# Side-chain edits in a nanobody against a bacterial transcriptional regulator

The site on this target, the C-terminal region of a bacterial transcriptional regulatory protein, mixes aromatic rings with charged and polar groups. A binder must cover the greasy surfaces without stranding the charges beside them. All structures and binding changes here come from a computer model's assessment of predicted interfaces, not from measurement.

Target: MNYSVDYQPEPEISINDLIICPCYRSVYLSDQHVSLTTKEFDLLYFLARHPGWALTKEQIYEAVWGEDSFGSCHTVENTIYRLRKKIEKNASSPEFIHTLIGYGYKFVAA

Starting nanobody: QVQLQESGGGLVQPGGSLRLSCAASGSVGNIAVMGWYRQVPGKERELVATIFRSGNPIFADSARGRFTISRGNAKNTVYLQMNNLKPEDTAVYYCWSMERTGFSYDTWGQGTQVTVSS

Predicted structure:
Amino acid sequence: MNYSVDYQPEPEISINDLIICPCYRSVYLSDQHVSLTTKEFDLLYFLARHPGWALTKEQIYEAVWGEDSFGSCHTVENTIYRLRKKIEKNASSPEFIHTLIGYGYKFVAA
Amino acid sequence: QVQLQESGGGLVQPGGSLRLSCAASGSVGNIAVMGWYRQVPGKERELVATIFRSGNPIFADSARGRFTISRGNAKNTVYLQMNNLKPEDTAVYYCWSMERTGFSYDTWGQGTQVTVSS
Repeated sequence: MNYSVDYQPEPEISINDLIICPCYRSVYLSDQHVSLTTKEFDLLYFLARHPGWALTKEQIYEAVWGEDSFGSCHTVENTIYRLRKKIEKNASSPEFIHTLIGYGYKFVAA
Repeated sequence: QVQLQESGGGLVQPGGSLRLSCAASGSVGNIAVMGWYRQVPGKERELVATIFRSGNPIFADSARGRFTISRGNAKNTVYLQMNNLKPEDTAVYYCWSMERTGFSYDTWGQGTQVTVSS
């Protein structure tokens, strides 16, 4: 039962062996909990709920951090780097978070 | 809480144009992305276009080349210019917004009907 009419629980996102639970802000890979920082989770969740979107680093920064600022590319790059180490079997050949050379990133669901 | 109000829908002949408007009000400081989805009865809502502050829009394939999306000067209004309209563009068009991640709620307008027929 919802305790307000404008509350809507957000559903899990399940892609292969990756499960993202927004209600608990938890992530599982092959049934094992993956410990993410707040921004790692926010970034992963933003990408995963928009599969196939070709997003620039600036767009990602804007959606996840909400600021327009110089240097936002380094923050996104560093967060993607750390995230890939935690959820990609081979971060050099990622299954989920793909680099679009000269542009940004895309999340692949299939 | 964000509120979205669409306007500008209507009946238009094939090949015609319409301009949809969406004004956001309420706690608009948290909005990161605004855009448009559309829905044909019996089908799921599908993306049409989005716009970020960076100004790089994302378009569905069906809209690319025919539609443009822009922000108003106040940045809490978005416009969808739809040109060369086809009967398959007939749908209810919904304004959509996404707050910064961490607030987690998508907000939807009530929708505006676009009908393309002779």

Numbering is sequential along each chain rather than by an antibody scheme. Initially, the binder's CDR2 lies against target W53, Q59 and E62, while CDR3 reaches target D42, F46 and R49. Each mutant is compared with the parent sequence, the best design up to that point.

## R100L/D106E

In CDR3, R100 rests against target W65 and G66, and D106 forms a salt bridge with target R49. Changing both is expected to help, and the mutant becomes the parent sequence. L100 lies against target D42, F46 and V64, E106 keeps the salt bridge, and binder Y105 gains a hydrogen bond to target H50. Leucine plausibly suits the nonpolar F46 surface better than arginine, though either edit could supply the gain.

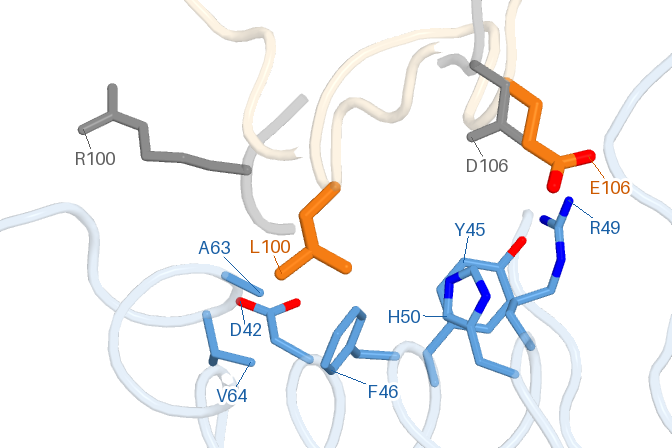
R100L/D106E near target D42, F46, R49 and V64, with old side chains gray, new ones orange and target residues blue. Dashes in these pictures mark polar contacts in a single prediction; some don't hold up in repeat predictions, and the text doesn't count them.

## F52L/S104A

F52 in CDR2 contacts target F46, L55, Q59 and E62, while S104 in CDR3 grazes target E10. The pair is expected to help and is carried forward. The binder repositions, with L52 against target Q59, E62 and A63 and A104 against target Y45. Binder Y37 and T50 gain hydrogen bonds to target R49 and H50, respectively, and T50 leaves target W53. Smaller side chains may allow a better fit, but the two contributions cannot be separated.

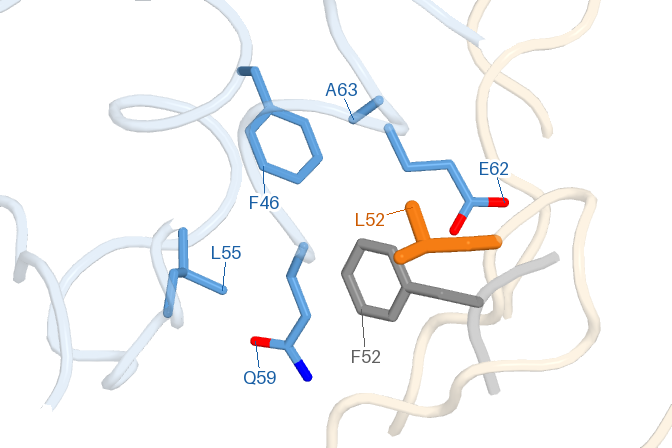
F52L beside target F46, L55, Q59, E62 and A63.

## L100M/G102R

L100 covers target D42 and F46, and the backbone of G102 hydrogen-bonds to target R25 and D42. These CDR3 edits are expected to hurt, so the parent sequence stays. M100 keeps leucine's partners, but R102 bonds only to R25, and binder F103 loses contact with that residue. An arginine next to the positive R25 may unsettle the loop, although methionine could also contribute.

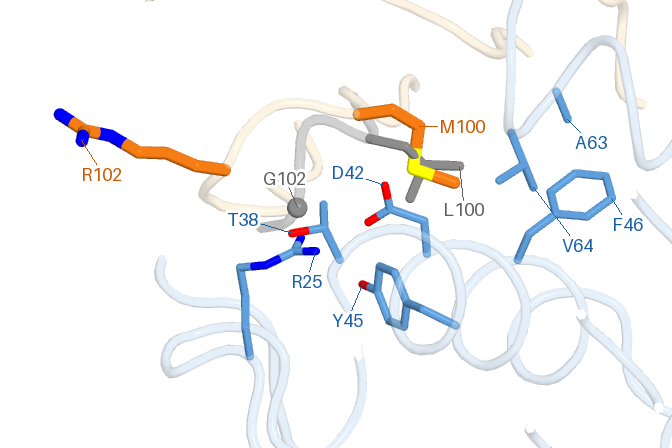
L100M/G102R among target R25, D42, Y45 and F46.

## L52M/R53K

In CDR2, L52 sits against target Q59, E62 and A63, and R53 makes a backbone hydrogen bond to E62. Though conservative, the edits are expected to hurt greatly and are dropped. M52 retains the same neighbors, while K53 loses the bond and touches target E67. Binder T50 separates from target H50, and binder G102 from target D42. The binder may be seated less well, but the contacts do not identify the responsible edit.

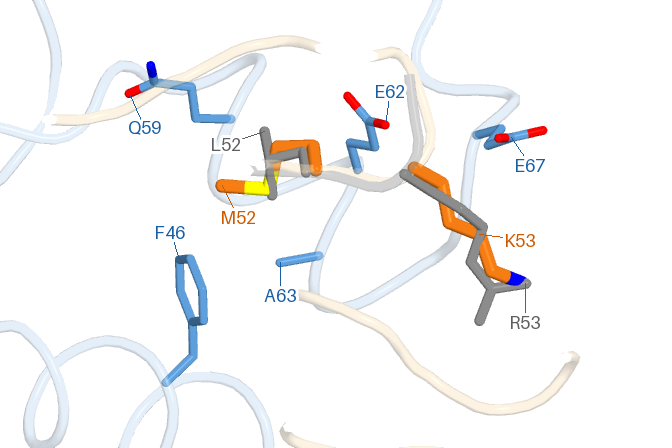
L52M/R53K near target Q59, E62, A63 and E67.

## S54E/I58S

S54 in CDR2 hydrogen-bonds to target E62 through both backbone and side chain, and I58 covers target W53, L55 and Q59. Replacing them is expected to hurt severely, and neither edit is kept. The model cannot place this mutant reliably, so its contacts are unknown. Glutamate could repel E62, and serine would offer little cover to the hydrophobic patch.

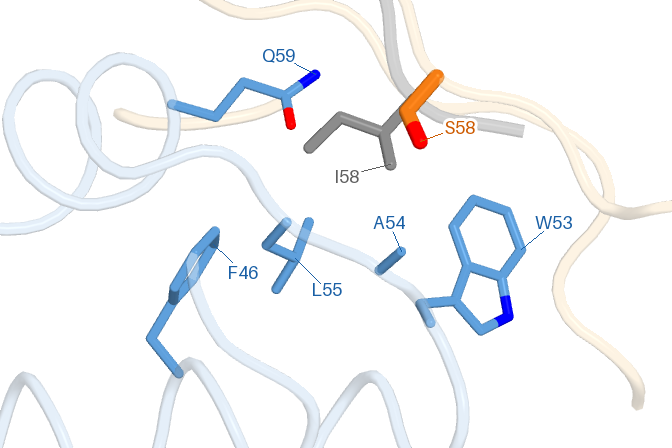
I58S with target F46, W53, L55 and Q59.

## A32M/L100R

A32 in CDR1 lightly touches target A63, and L100 in CDR3 contacts target D42 and F46. This mutant is expected to hurt considerably and is set aside. M32 reaches target F46 and A63, while R100 trades leucine's contacts for a hydrogen bond to the A63 backbone. Binder R53 gains a salt bridge to target E67 but loses its bond to E62. Lost leucine packing is a plausible cause, as is crowding by methionine.

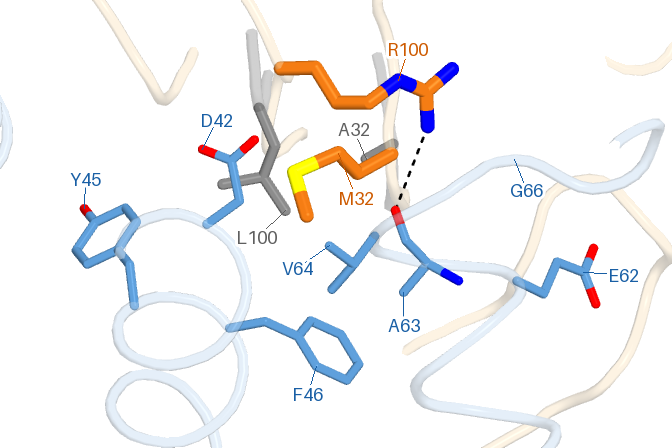
A32M/L100R near target D42, F46, A63 and G66.

## S54G

This edit removes the CDR2 hydroxyl that bonds to target E62. It is expected to hurt, and serine stays. G54 makes backbone hydrogen bonds to target E62 and E67, but the side-chain bond is gone, as is the bond from binder R53 to E62. Serine probably helps hold this turn against the carboxylate, which neither glycine nor glutamate could do in the same way.

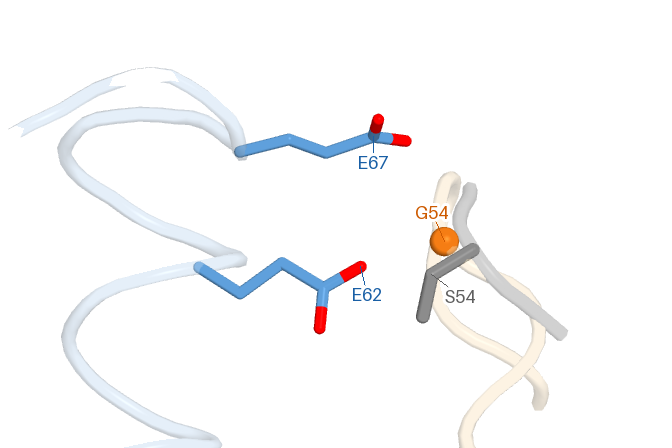
S54G beside target E62 and E67.

## T101V/G102E

In CDR3, T101 skims target D42, and the G102 backbone bonds to target R25 and D42. The combination is expected to hurt and is not retained. V101 and E102 make only faint contacts, and E102 forms no salt bridge with R25. Binder L100 moves from target F46 to Y45, and binder F103 leaves R25. As with arginine, a long charged side chain at 102 may disturb the loop, though valine's share is unknown.

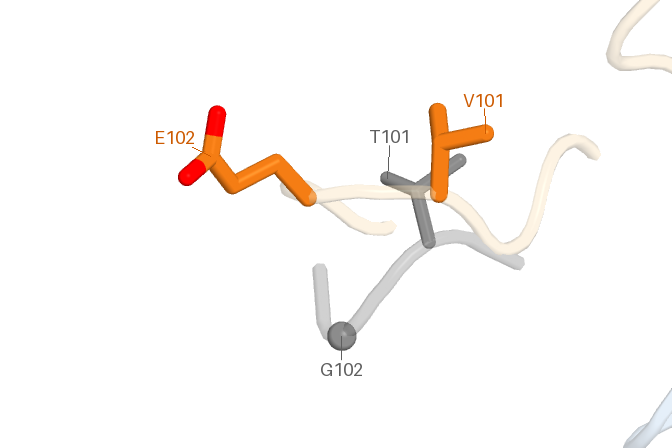
T101V/G102E with the old binder laid onto the new pose and no target residue close enough to draw.

## G102P

Proline now replaces the glycine whose backbone bonds to target R25 and D42. Little change in binding is expected, and the parent sequence stands. P102 makes neither bond, but the backbone of binder L100 bonds to R25 and binder T101 bonds to D42. These neighbors appear to compensate, so glycine itself seems dispensable.

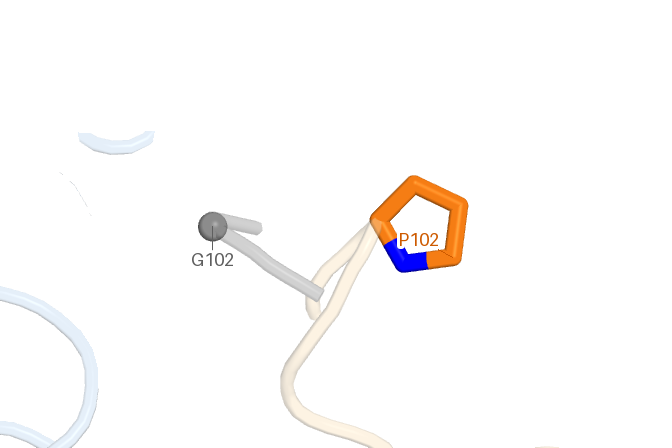
G102P with the old binder laid onto the new pose and no target residue near enough to show.

## P57Y

P57 in CDR2 hydrogen-bonds to target Q59 through its backbone. Tyrosine is expected to neither help nor hurt appreciably, so proline remains. Y57 makes the same bond and adds no contact. A main-chain interaction probably leaves the side chain free to vary.

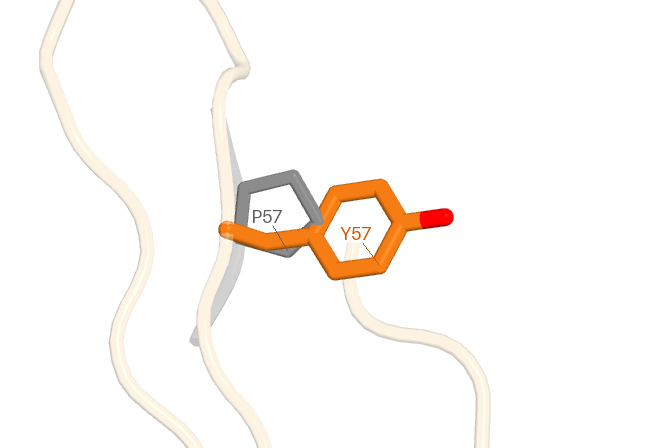
P57Y, with no target residue close enough to draw.

## A104N/Y105V

In CDR3, A104 lies against target Y45, and Y105 now rests on target Y7. These edits are expected to hurt and are discarded. N104 hydrogen-bonds to target R25 and D42 and contacts F41 and Y45, while V105 only brushes target E10. Binder G102 loses its bond to D42, and binder F103 leaves R25. Asparagine may merely compete with its neighbors for partners, and losing the tyrosine ring may carry its own cost.

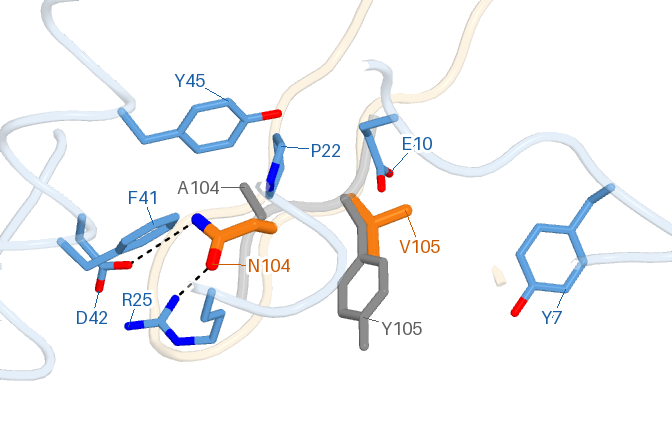
A104N/Y105V near target Y7, E10, R25, F41, D42 and Y45.

## L100H/E106K

L100 contacts target D42 and F46. E106, also in CDR3, pairs with target R49 and hydrogen-bonds to target Y45, though it lies near the similarly negative target E10. The mutant is expected to hurt substantially and goes no further. H100 turns toward the target's A63 backbone and G66, and K106 retains only a contact with E10. Losing both the F46 packing and the salt bridge probably outweighs any relief of repulsion.

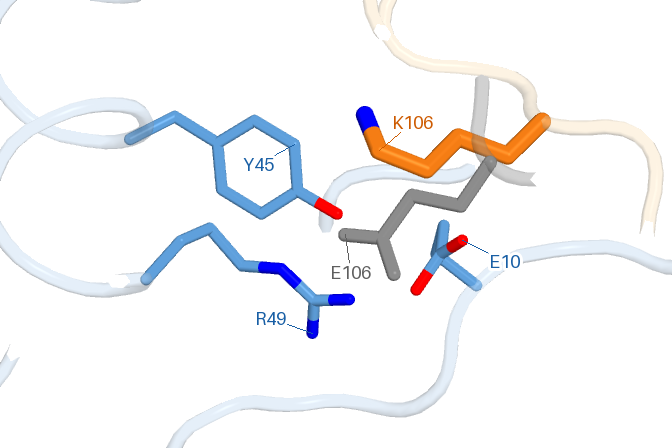
E106K among target E10, Y45 and R49.

## A32G

A32 in CDR1 has only a glancing contact with target A63. Removing its methyl group is expected to hurt greatly, so alanine is kept. G32 has no stable target contact, and binder G102 loses its bond to target D42. These small changes do not explain so large an effect. Glycine may loosen CDR1, whereas the earlier methionine may have crowded it.

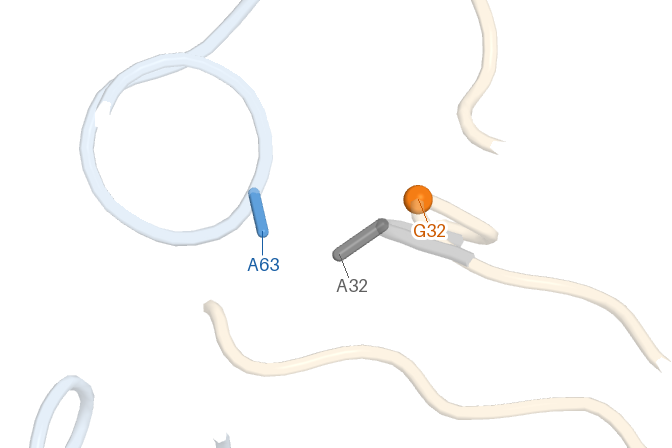
A32G beside target A63.

## W96P

W96, at the base of CDR3, makes marginal contact with target R49 and H50. Proline here is expected to hurt severely and is not adopted. No reliable binding arrangement emerges. Since tryptophan contributes little direct contact, the likelier cause is structural: proline removes a backbone NH and a large ring from the strand that supports CDR3.

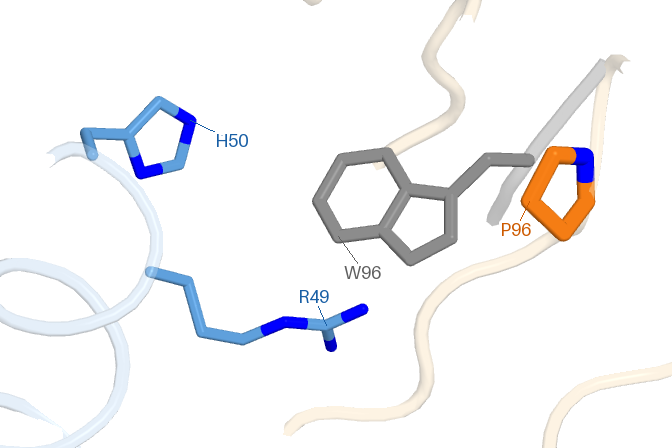
W96P near target R49 and H50.

## F59A

Binder F59 in CDR2 just reaches target W53. Trimming it is expected to make essentially no difference, and the parent sequence is unchanged. A59 keeps the faint contact, suggesting that the ring adds little. Binder R53 and G102 lose their bonds to target E62 and D42, respectively, perhaps offset by gains such as binder I58 reaching target F46.

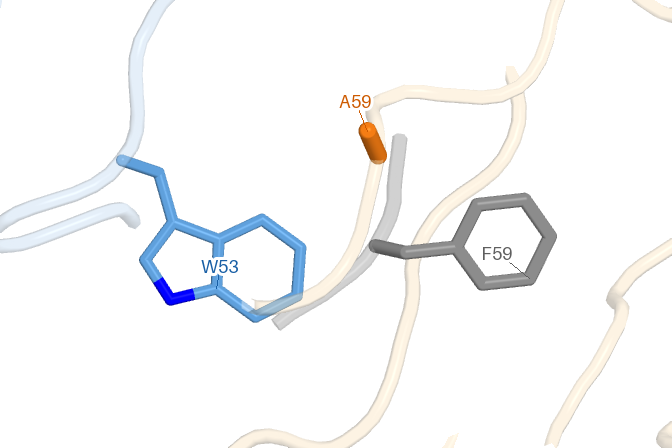
F59A beside target W53.

## I58M

I58 in CDR2 covers target W53, L55 and Q59. Methionine is expected to help, and this mutant becomes the parent sequence. M58 keeps the same partners, while binder N56 gains a hydrogen bond to Q59 and binder R53 reaches target E67. Binder T50 loses some contact with target H50. The flexible, unbranched chain may let CDR2 settle more closely while preserving hydrophobic cover that serine lacks.

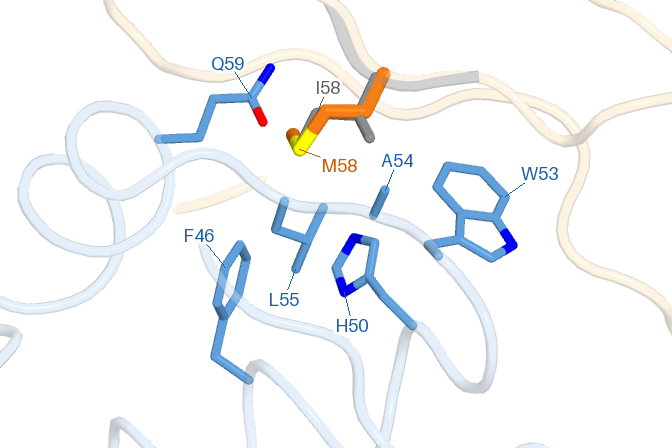
I58M among target F46, W53, L55 and Q59.

## T101D/F103L

In CDR3, T101 lightly touches target T38 and D42, and F103 rests against target R25. Binding is expected to stay about level, so the edits are not carried forward. D101 forms a salt bridge with target K39 and a backbone bond to D42, and L103 makes a backbone bond to R25. These gains may simply balance the lost ring contact and the cost of stripping water from a charge.

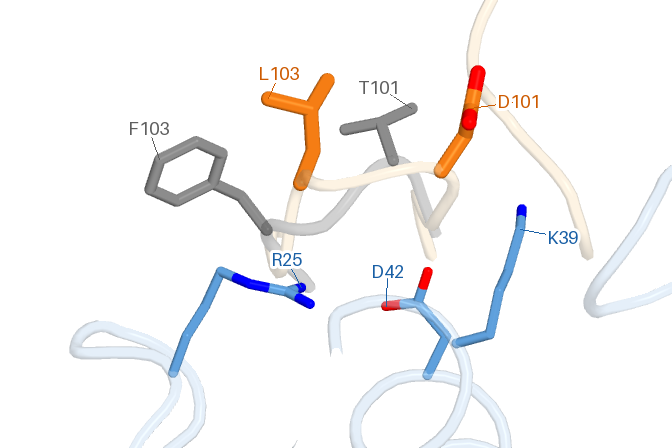
T101D/F103L near target R25, K39 and D42.

## The final design

The best design carries F52L/I58M/R100L/S104A/D106E. Its interface is modelled with confidence, and it is expected to bind far better than the starting nanobody.

Final sequence: QVQLQESGGGLVQPGGSLRLSCAASGSVGNIAVMGWYRQVPGKERELVATILRSGNPMFADSARGRFTISRGNAKNTVYLQMNNLKPEDTAVYYCWSMELTGFAYETWGQGTQVTVSS

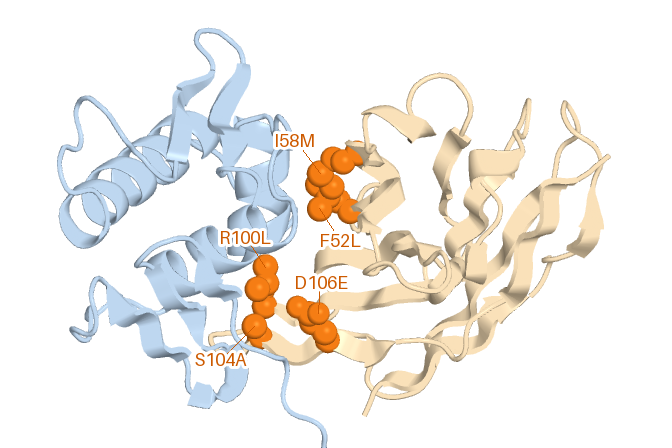
The final complex, with the target pale blue, the binder pale orange and side chains that differ from the start as orange spheres.

## What the target wants

The predictions favor hydrophobic cover in two places. Binder M58, flanked by framework L47 and A60, covers the patch around target W53 and L55, while binder M98, L100 and A104 cover the helix bearing target Y45 and F46. Leucine at 52 and 100 and alanine at 104 are preferred, although each was tested only alongside another edit.

Around these patches, the predictions favor matched polar partners: a small hydrogen-bond donor at binder 54 for target E62, and a carboxylate at binder 106 for target R49. Binder Y37, T50 and N56 add hydrogen bonds to target R49, H50 and Q59, respectively. A32 and W96 are best retained despite their slight contacts, whereas binder positions 57, 59, 101 and 103 show some tolerance.

The models disfavor glycine at binder 32 or 54 and proline at 96. Paired edits also argue against polar replacements at 58 or 100, long charged side chains at 102, and charges that match the target's own, as with glutamate at 54 or lysine at 106.